# Fitting a minibinder to a DSBA-like thioredoxin domain

The surface this binder covers is a helical face, where aromatic side chains sit among lysines, bordered by two largely polar loops. One loop presents a tyrosine and a histidine, and the other carries glutamines, a serine and an aspartate. The surface belongs to a DSBA-like thioredoxin domain-containing protein from Desulfosarcina, and the sequence used may be a single domain of it.

Target sequence: MNSVVLTSDLPQGISQGGHPWIGATDPQITVIEYTDYQCFQCKKMHYYLRQLMAKYPDKIRLIHMHFPMDHAVNPIVRTPYHKGSGKLSLIALYAAIQGKFWEMNDFLFSLQQSKDTIEIKAIAAATGLNPKDLIAATQNAYLRRMLRADILSGINLGITGTPGYIVDGKLYLGTFPVEILSNLEGHTP

The binder is a 64-residue minibinder with three helices.

Starting design: MEEKLKKDIEKAYEKIKKKDEKDGIPPSDEKDFKEVAKKEFRELLEAGLVTPDNILESLIEMFK

Here is the predicted structure of the unmutated complex.
Amino acid sequence: MNSVVLTSDLPQGISQGGHPWIGATDPQITVIEYTDYQCFQCKKMHYYLRQLMAKYPDKIRLIHMHFPMDHAVNPIVRTPYHKGSGKLSLIALYAAIQGKFWEMNDFLFSLQQSKDTIEIKAIAAATGLNPKDLIAATQNAYLRRMLRADILSGINLGITGTPGYIVDGKLYLGTFPVEILSNLEGHTP
Amino acid sequence: MEEKLKKDIEKAYEKIKKKDEKDGIPPSDEKDFKEVAKKEFRELLEAGLVTPDNILESLIEMFK
Repeated sequence: MNSVVLTSDLPQGISQGGHPWIGATDPQITVIEYTDYQCFQCKKMHYYLRQLMAKYPDKIRLIHMHFPMDHAVNPIVRTPYHKGSGKLSLIALYAAIQGKFWEMNDFLFSLQQSKDTIEIKAIAAATGLNPKDLIAATQNAYLRRMLRADILSGINLGITGTPGYIVDGKLYLGTFPVEILSNLEGHTP
Repeated sequence: MEEKLKKDIEKAYEKIKKKDEKDGIPPSDEKDFKEVAKKEFRELLEAGLVTPDNILESLIEMFK
């Protein structure tokens, strides 16, 4: 298994709306990423953004929003699809409360996406969180309300699938909009 | 057909890889892509969200 080395030296924090962010403290570009941990394109584009952020550490801030394409939690998903991605989002929300969001985010994206099973013991071991607390998080009413708020915010903005990006108030679906890079100060096209 | 799906997945991967390399995006692992593409397309087909006639186009749009 190849590990993708994601830089962990970037600043991290919580946005005014209570959402985890990573990257520049005074960014030129703020990217809101609506994501699903079982979405292959989400993983690919997230890794691409993290590499860009490592290259331009003072330019880009990434704000995470949950949008699991799991019919158990997401009303636009009408049939079983990405089963368990809602539970992964709840686990990540719990990790955020514990101050471990980006560690958990990176681990969850490292998991094999061709499988529907959720490996609680592996998640617990990787993050130092208690496995009973992780299981409880998937049933926690407060965390479920937080998840629902993220999902509804995405629906209200026109997110119909993942990944979804909001940059300067504009919606981009499926792929990070590379044309925005030409607007970065000091970037050569 | 399983053989058509396999061939279309391979074609989709190569097209996406070329586009990604042009855009400076590291290409995905081919084995991982094939496994996920196979699972995703079957799920979408069963849900009636894609058809066998548009496999290649659907895969490219889904994973571009």

All structures and binding outcomes here come from computation, not measurement.

At the start, the binder's first helix and the loop after it lie against the target's Lys44, Met45 and Tyr48. Its second helix runs past the target's Phe40 and reaches both loops, at Tyr81 and His82 and at Gln112 to Asp116. Each step makes one swap in the current lead, the best design so far, and is compared with it.

## The loop after the first helix

Step 1 puts leucine in place of the binder's Pro26, and the design ranks worse. Proline only grazes the target's Tyr48 and Gln51, and leucine is just as loosely placed near Lys44 and Gln51. The binder's Asp20 gains packing against target Lys44, but the loop gives up proline's rigid backbone, which may matter more. The starting design remains the lead.

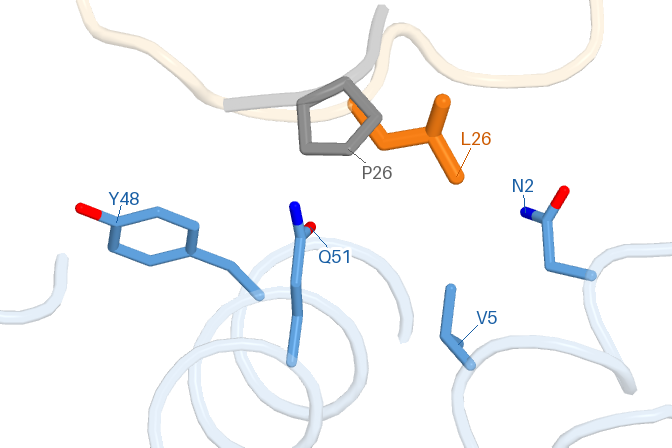
Leucine in place of binder Pro26 near target Tyr48 and Gln51, with the old side chain gray, the new one orange and target residues blue. Here and below, any dashes link polar atoms that lie close in one sampled model; the text counts only contacts that most of the models share.

Step 2, glycine in place of the binder's Ser28, is expected to enhance affinity. Serine rests against the target's Phe40, whereas glycine hardly reaches Phe40 or Lys44. Nearby, binder Pro26 settles onto target Tyr48, and binder Asp32 meets target Phe40 and forms a salt bridge with target Lys43, although binder Val36 leaves Phe40. Glycine's backbone freedom may let these neighbors seat better. This design becomes the current lead.

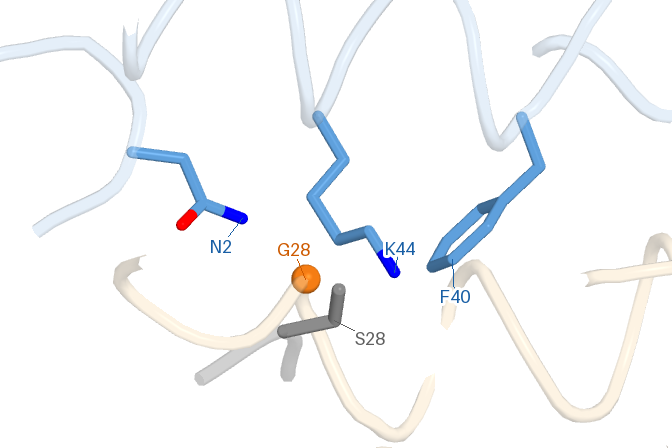
Glycine in place of binder Ser28, with target Phe40 and Lys44.

## The C-terminus and the Tyr81 edge

With threonine in place of the binder's Lys64, step 3 ranks about the same. Lysine in the current lead only brushes the target's Gln41 and Gly174, and threonine does likewise while also skimming Thr175. Neither side chain seems to contribute much from the end of the chain, and the swap is not kept.

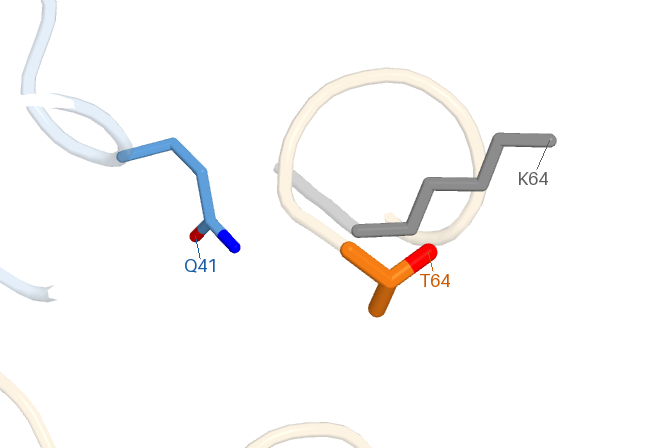
Threonine in place of binder Lys64, with target Gln41.

Step 4 tries phenylalanine in place of the binder's Leu44, and it outperforms the current lead in silico. By now this leucine, on the second helix, has no consistent contact with the target. Phenylalanine lies against the target's Tyr81, probably because its broad ring spans the gap and offers tyrosine an aromatic partner. The swap joins Gly28 in the lead.

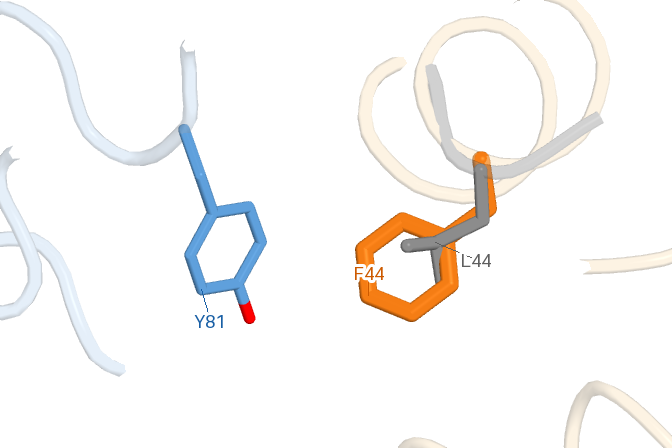
Phenylalanine in place of binder Leu44, with target Tyr81.

## Position 28 and the charged side chains

In step 5, tryptophan in place of the binder's Gly28 ranks far worse. Glycine sits just off the target's Phe40 and Lys44, but with tryptophan the binder cannot be placed reliably, so there are no new contacts to read. The bulky ring or the loss of glycine's flexibility could be responsible. Gly28 stays.

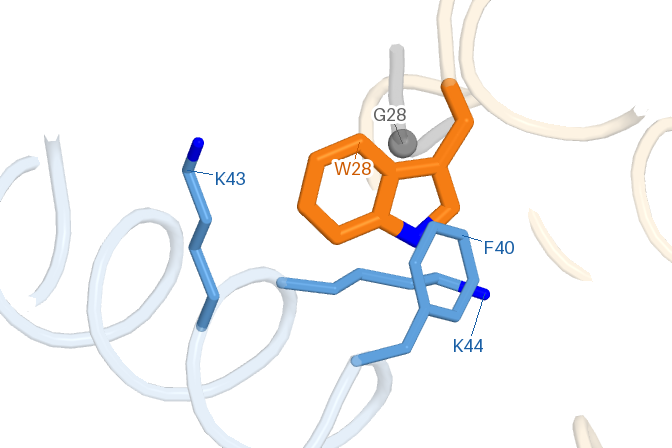
Tryptophan in place of binder Gly28, with target Phe40, Lys43 and Lys44.

Glutamate in place of the binder's Lys39, in step 6, is computed to be strongly unfavorable. From the second helix, lysine lies along the target's Ser114 and forms a salt bridge with Asp116. Glutamate rests on target Lys115 instead, and binder Val36 comes away from target Gln113 and Ser114. Reversing the charge removes an attraction to Asp116 and plausibly loosens the hold on that loop. The lead keeps its lysine.

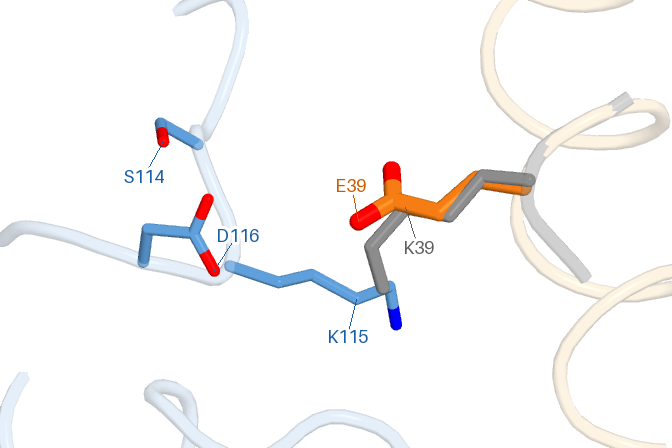
Glutamate in place of binder Lys39, with target Ser114, Lys115 and Asp116.

Step 7 sets asparagine in place of the binder's Asp20 and is expected to reduce affinity. This first-helix aspartate makes a salt bridge with the target's Lys44, while the similarly shaped but neutral asparagine makes only a hydrogen bond. Gains elsewhere, including a backbone hydrogen bond from binder Phe63 to the same lysine, do not compensate. The negative charge appears to matter, and Asp20 is retained.

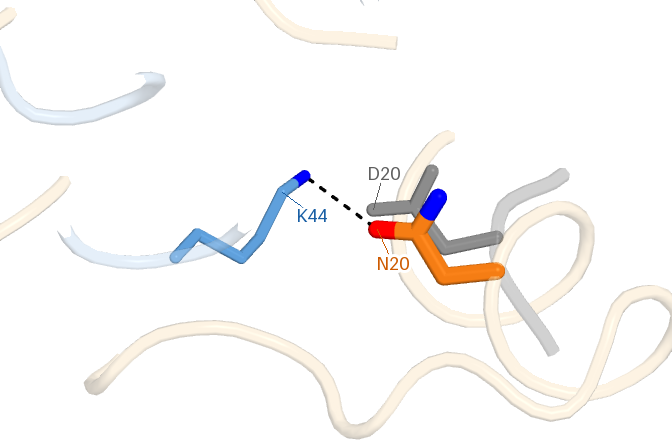
Asparagine in place of binder Asp20, with target Lys44.

Leucine in place of the binder's Lys39 underperforms by a wide margin in silico in step 8. Like lysine, it packs against the target's Ser114, but it cannot pair with Asp116, and binder Val36 loses Ser114 too. Hydrocarbon contact alone is apparently not enough here, so the lead is unchanged.

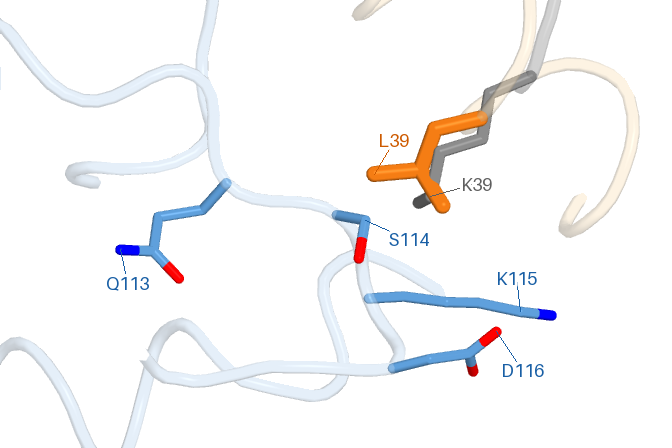
Leucine in place of binder Lys39, with the target loop from Gln113 to Asp116.

For step 9, glutamine in place of the binder's Glu40, the ranking is far worse. Glutamate, on the second helix, hydrogen-bonds to the target's Tyr81 and His82 and leans on the tyrosine. The glutamine design has no dependable predicted position on the target. Since the two side chains are nearly the same size, the carboxylate's charge and its ability to accept hydrogen bonds are the likely difference. Glu40 remains.

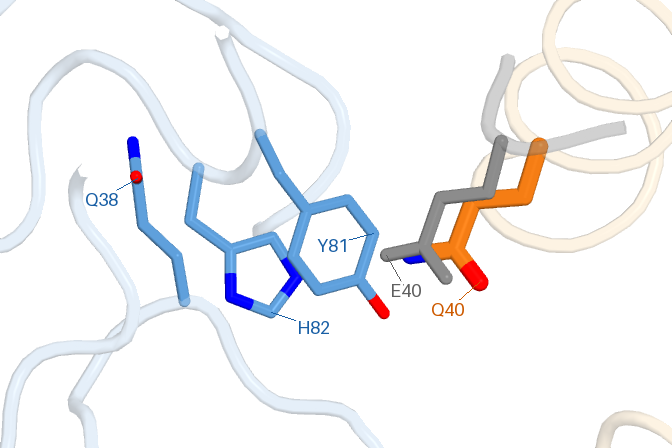
Glutamine in place of binder Glu40, with target Gln38, Tyr81 and His82.

Step 10 introduces phenylalanine in place of the binder's Glu35, a swap expected to reduce affinity sharply. Glutamate hydrogen-bonds to the target's Gln112, while phenylalanine spreads across Gln113 through Asp116. Binder Val36 and Lys39 both lose target Ser114, and the salt bridge from Lys39 to Asp116 disappears. The ring seems to crowd out neighbors better suited to this polar loop, despite some new packing elsewhere. It is not kept.

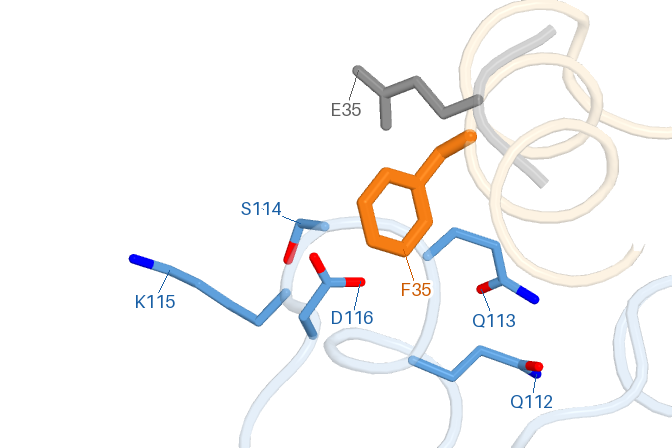
Phenylalanine in place of binder Glu35, with the target loop from Gln112 to Asp116.

## The first helix and its loop

Glutamate in place of the binder's Asp23 leaves the ranking essentially level in step 11. The aspartate, at the end of the first helix, has no lasting target contact, and the longer glutamate just reaches Tyr48 and Val178. Such a glancing touch seems to add little, and the lead stays as it is.

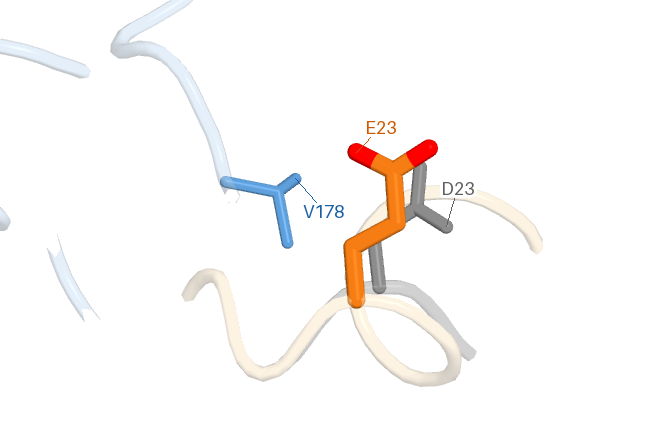
Glutamate in place of binder Asp23, with target Val178.

Step 12, serine in place of the binder's Pro27, is computed to be unfavorable. Both residues merely skim the target's Lys44, so the contacts do not explain the result. Proline may help by holding the loop in shape, and it is retained.

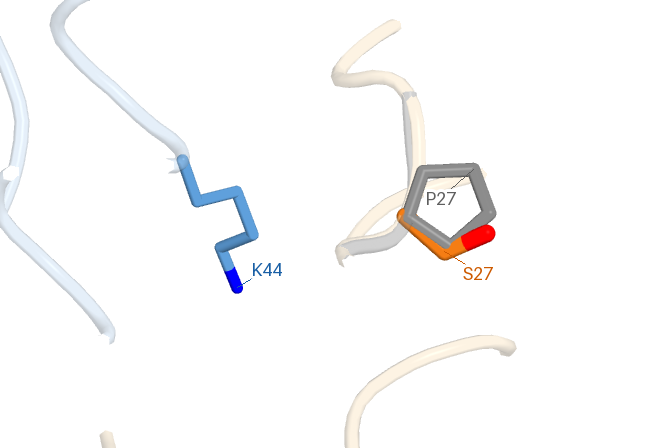
Serine in place of binder Pro27, with target Lys44.

Alanine in place of the binder's Gly28 ranks far worse in step 13. Alanine presses on the target's Phe40, which glycine only approaches, and binder Asp23 and Ile25 gain contact with target Val178. However, binder Asp32 loses its salt bridge to target Lys43, a pairing also absent with serine. Serine, tryptophan and alanine all trail glycine, suggesting that this spot favors a flexible backbone with no side chain, though the contacts leave the size of alanine's penalty unclear. The lead keeps glycine.

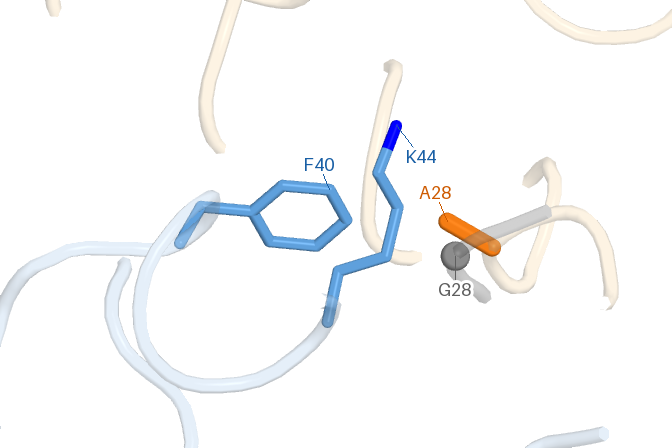
Alanine in place of binder Gly28, with target Phe40 and Lys44.

Step 14 places glutamate in place of the binder's Ile16, and the design greatly underperforms in silico. Isoleucine makes only faint contact with the target's Lys44. An acid might look like a partner for that lysine, yet no trustworthy bound arrangement emerges. One possibility is that isoleucine supports the first helix within the binder's own fold, where a charge would be disruptive. Ile16 stays.

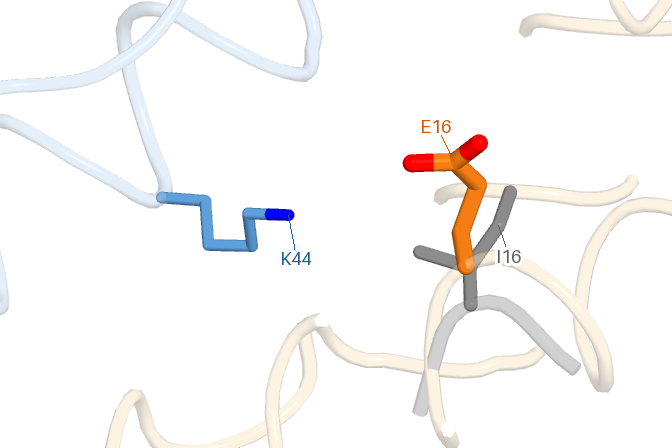
Glutamate in place of binder Ile16, with target Lys44.

## The second helix and the loop before it

Arginine in place of the binder's Lys39, in step 15, is expected to reduce affinity greatly. It preserves the salt bridge with the target's Asp116 but not lysine's packing against Ser114, and the binder shifts. Binder Glu35 loses its hydrogen bond to target Gln112, and binder Val36 leaves Ser114. Taken with glutamate and leucine, this suggests that the position needs both positive charge and lysine's slender shape. The swap is dropped.

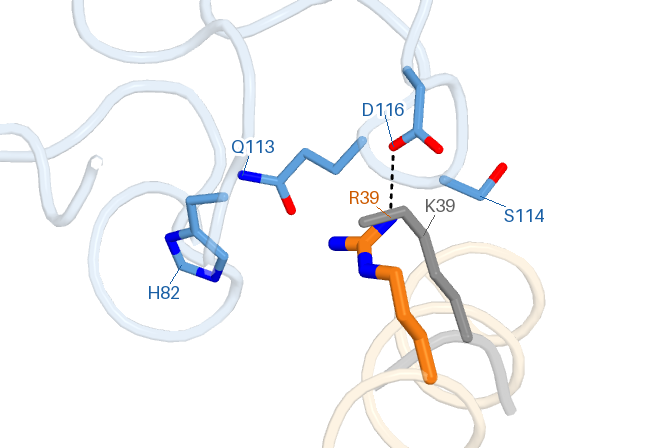
Arginine in place of binder Lys39, with target His82, Gln113, Ser114 and Asp116.

In step 16, valine in place of the binder's Pro26 ranks worse. Proline in the current lead lies on the target's Tyr48, whereas valine contacts target Val4. Some packing is gained elsewhere, but the links from binder Asp32 to target Lys43 and from binder Glu35 to target Gln112 break. As with leucine, a hydrophobic replacement seems unable to reproduce the way proline positions this loop. Pro26 is retained.

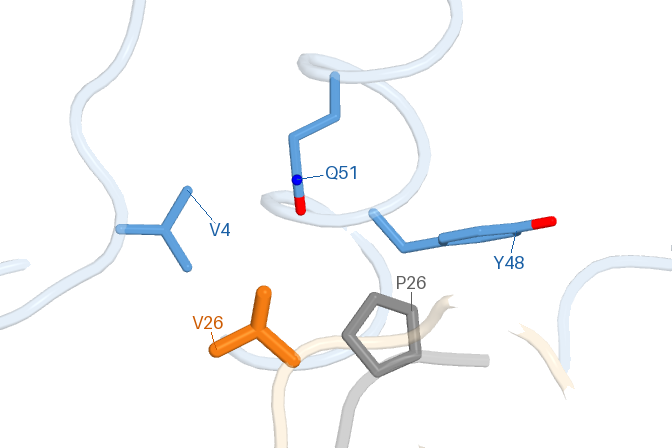
Valine in place of binder Pro26, with target Val4, Tyr48 and Gln51.

Step 17, isoleucine in place of the binder's Glu43, is computed to be favorable. Glutamate sits close to the target's Asp116, negative charge against negative charge. Isoleucine removes that repulsion and nestles against target Tyr81. Binder Lys39 also gains a hydrogen bond to the backbone of target Ser114, and binder Phe44 reaches target Thr79. Charge relief and new packing may both contribute, and this design becomes the current lead.

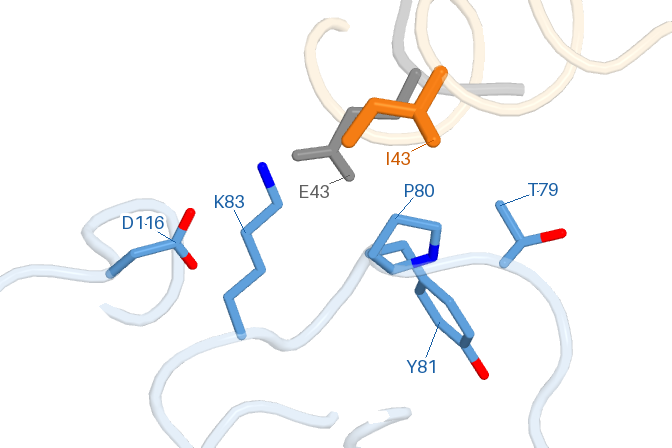
Isoleucine in place of binder Glu43, with target Thr79, Tyr81 and Asp116.

With histidine in place of the binder's Glu40, step 18 ranks far worse. Glutamate packs against the target's Tyr81 and hydrogen-bonds to His82. The histidine design docks in a different way, with the new ring against target Ile97 and Met146. Together with the glutamine result, this suggests that the carboxylate helps anchor the binder at its original site. The swap is not kept.

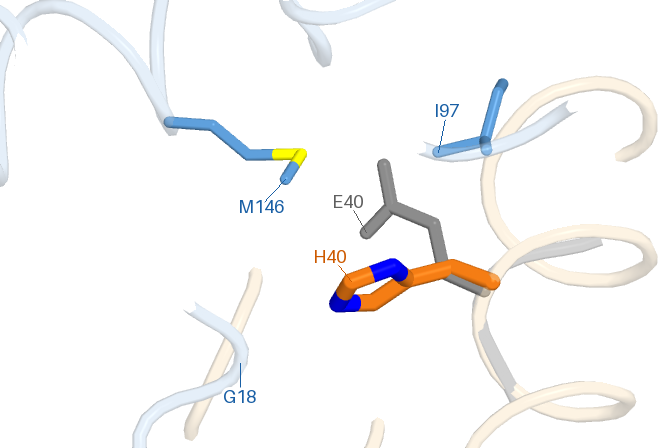
Histidine in place of binder Glu40, with the old binder laid onto the new pose near target Gly18, Ile97 and Met146.

## The interface as a whole

The best design is the lead from step 17, carrying glycine in place of Ser28, isoleucine in place of Glu43 and phenylalanine in place of Leu44. It ranks far better than the start, and its interface is predicted with confidence.

Final design: MEEKLKKDIEKAYEKIKKKDEKDGIPPGDEKDFKEVAKKEFRIFLEAGLVTPDNILESLIEMFK

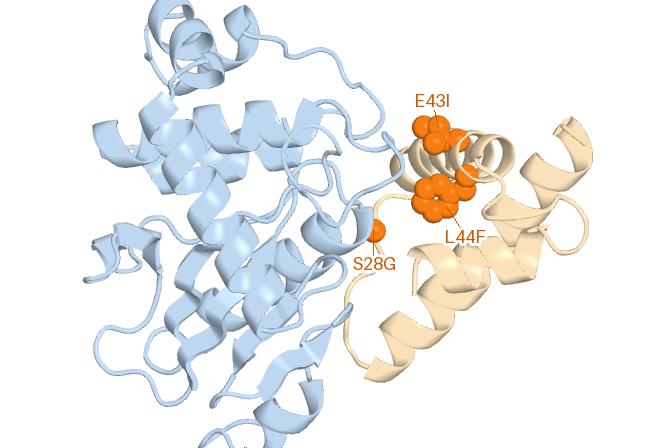
The whole final complex, with the target pale blue, the binder pale orange and side chains that differ from the start as orange spheres.

On the target's helical face, the predictions favor acidic partners for the lysines: binder Asp20 for target Lys44 and binder Asp32 for target Lys43. Binder Ile25 covers target Met45 and Tyr48, and binder Phe33 and Phe63 cover target Phe40, though these three binder positions and Asp32 were never varied. The binder's loop fares best with Pro26, Pro27 and Gly28, and its first helix with Ile16.

At the target's Tyr81 loop, the predictions favor hydrophobic packing from binder Ile43 and Phe44, beside the carboxylate of binder Glu40 facing target His82. Along the target's Gln112 to Asp116 loop, they favor a hydrogen-bonding glutamate at binder position 35, the packing of binder Val36, and specifically lysine at position 39.

They disfavor acids near the target's Asp116, an aromatic ring at binder position 35, a side chain at position 28, and loss of the negative charge at positions 20 or 40. Extra contact alone is no guarantee of better predicted binding, especially when it displaces a neighbor's salt bridge or hydrogen bond.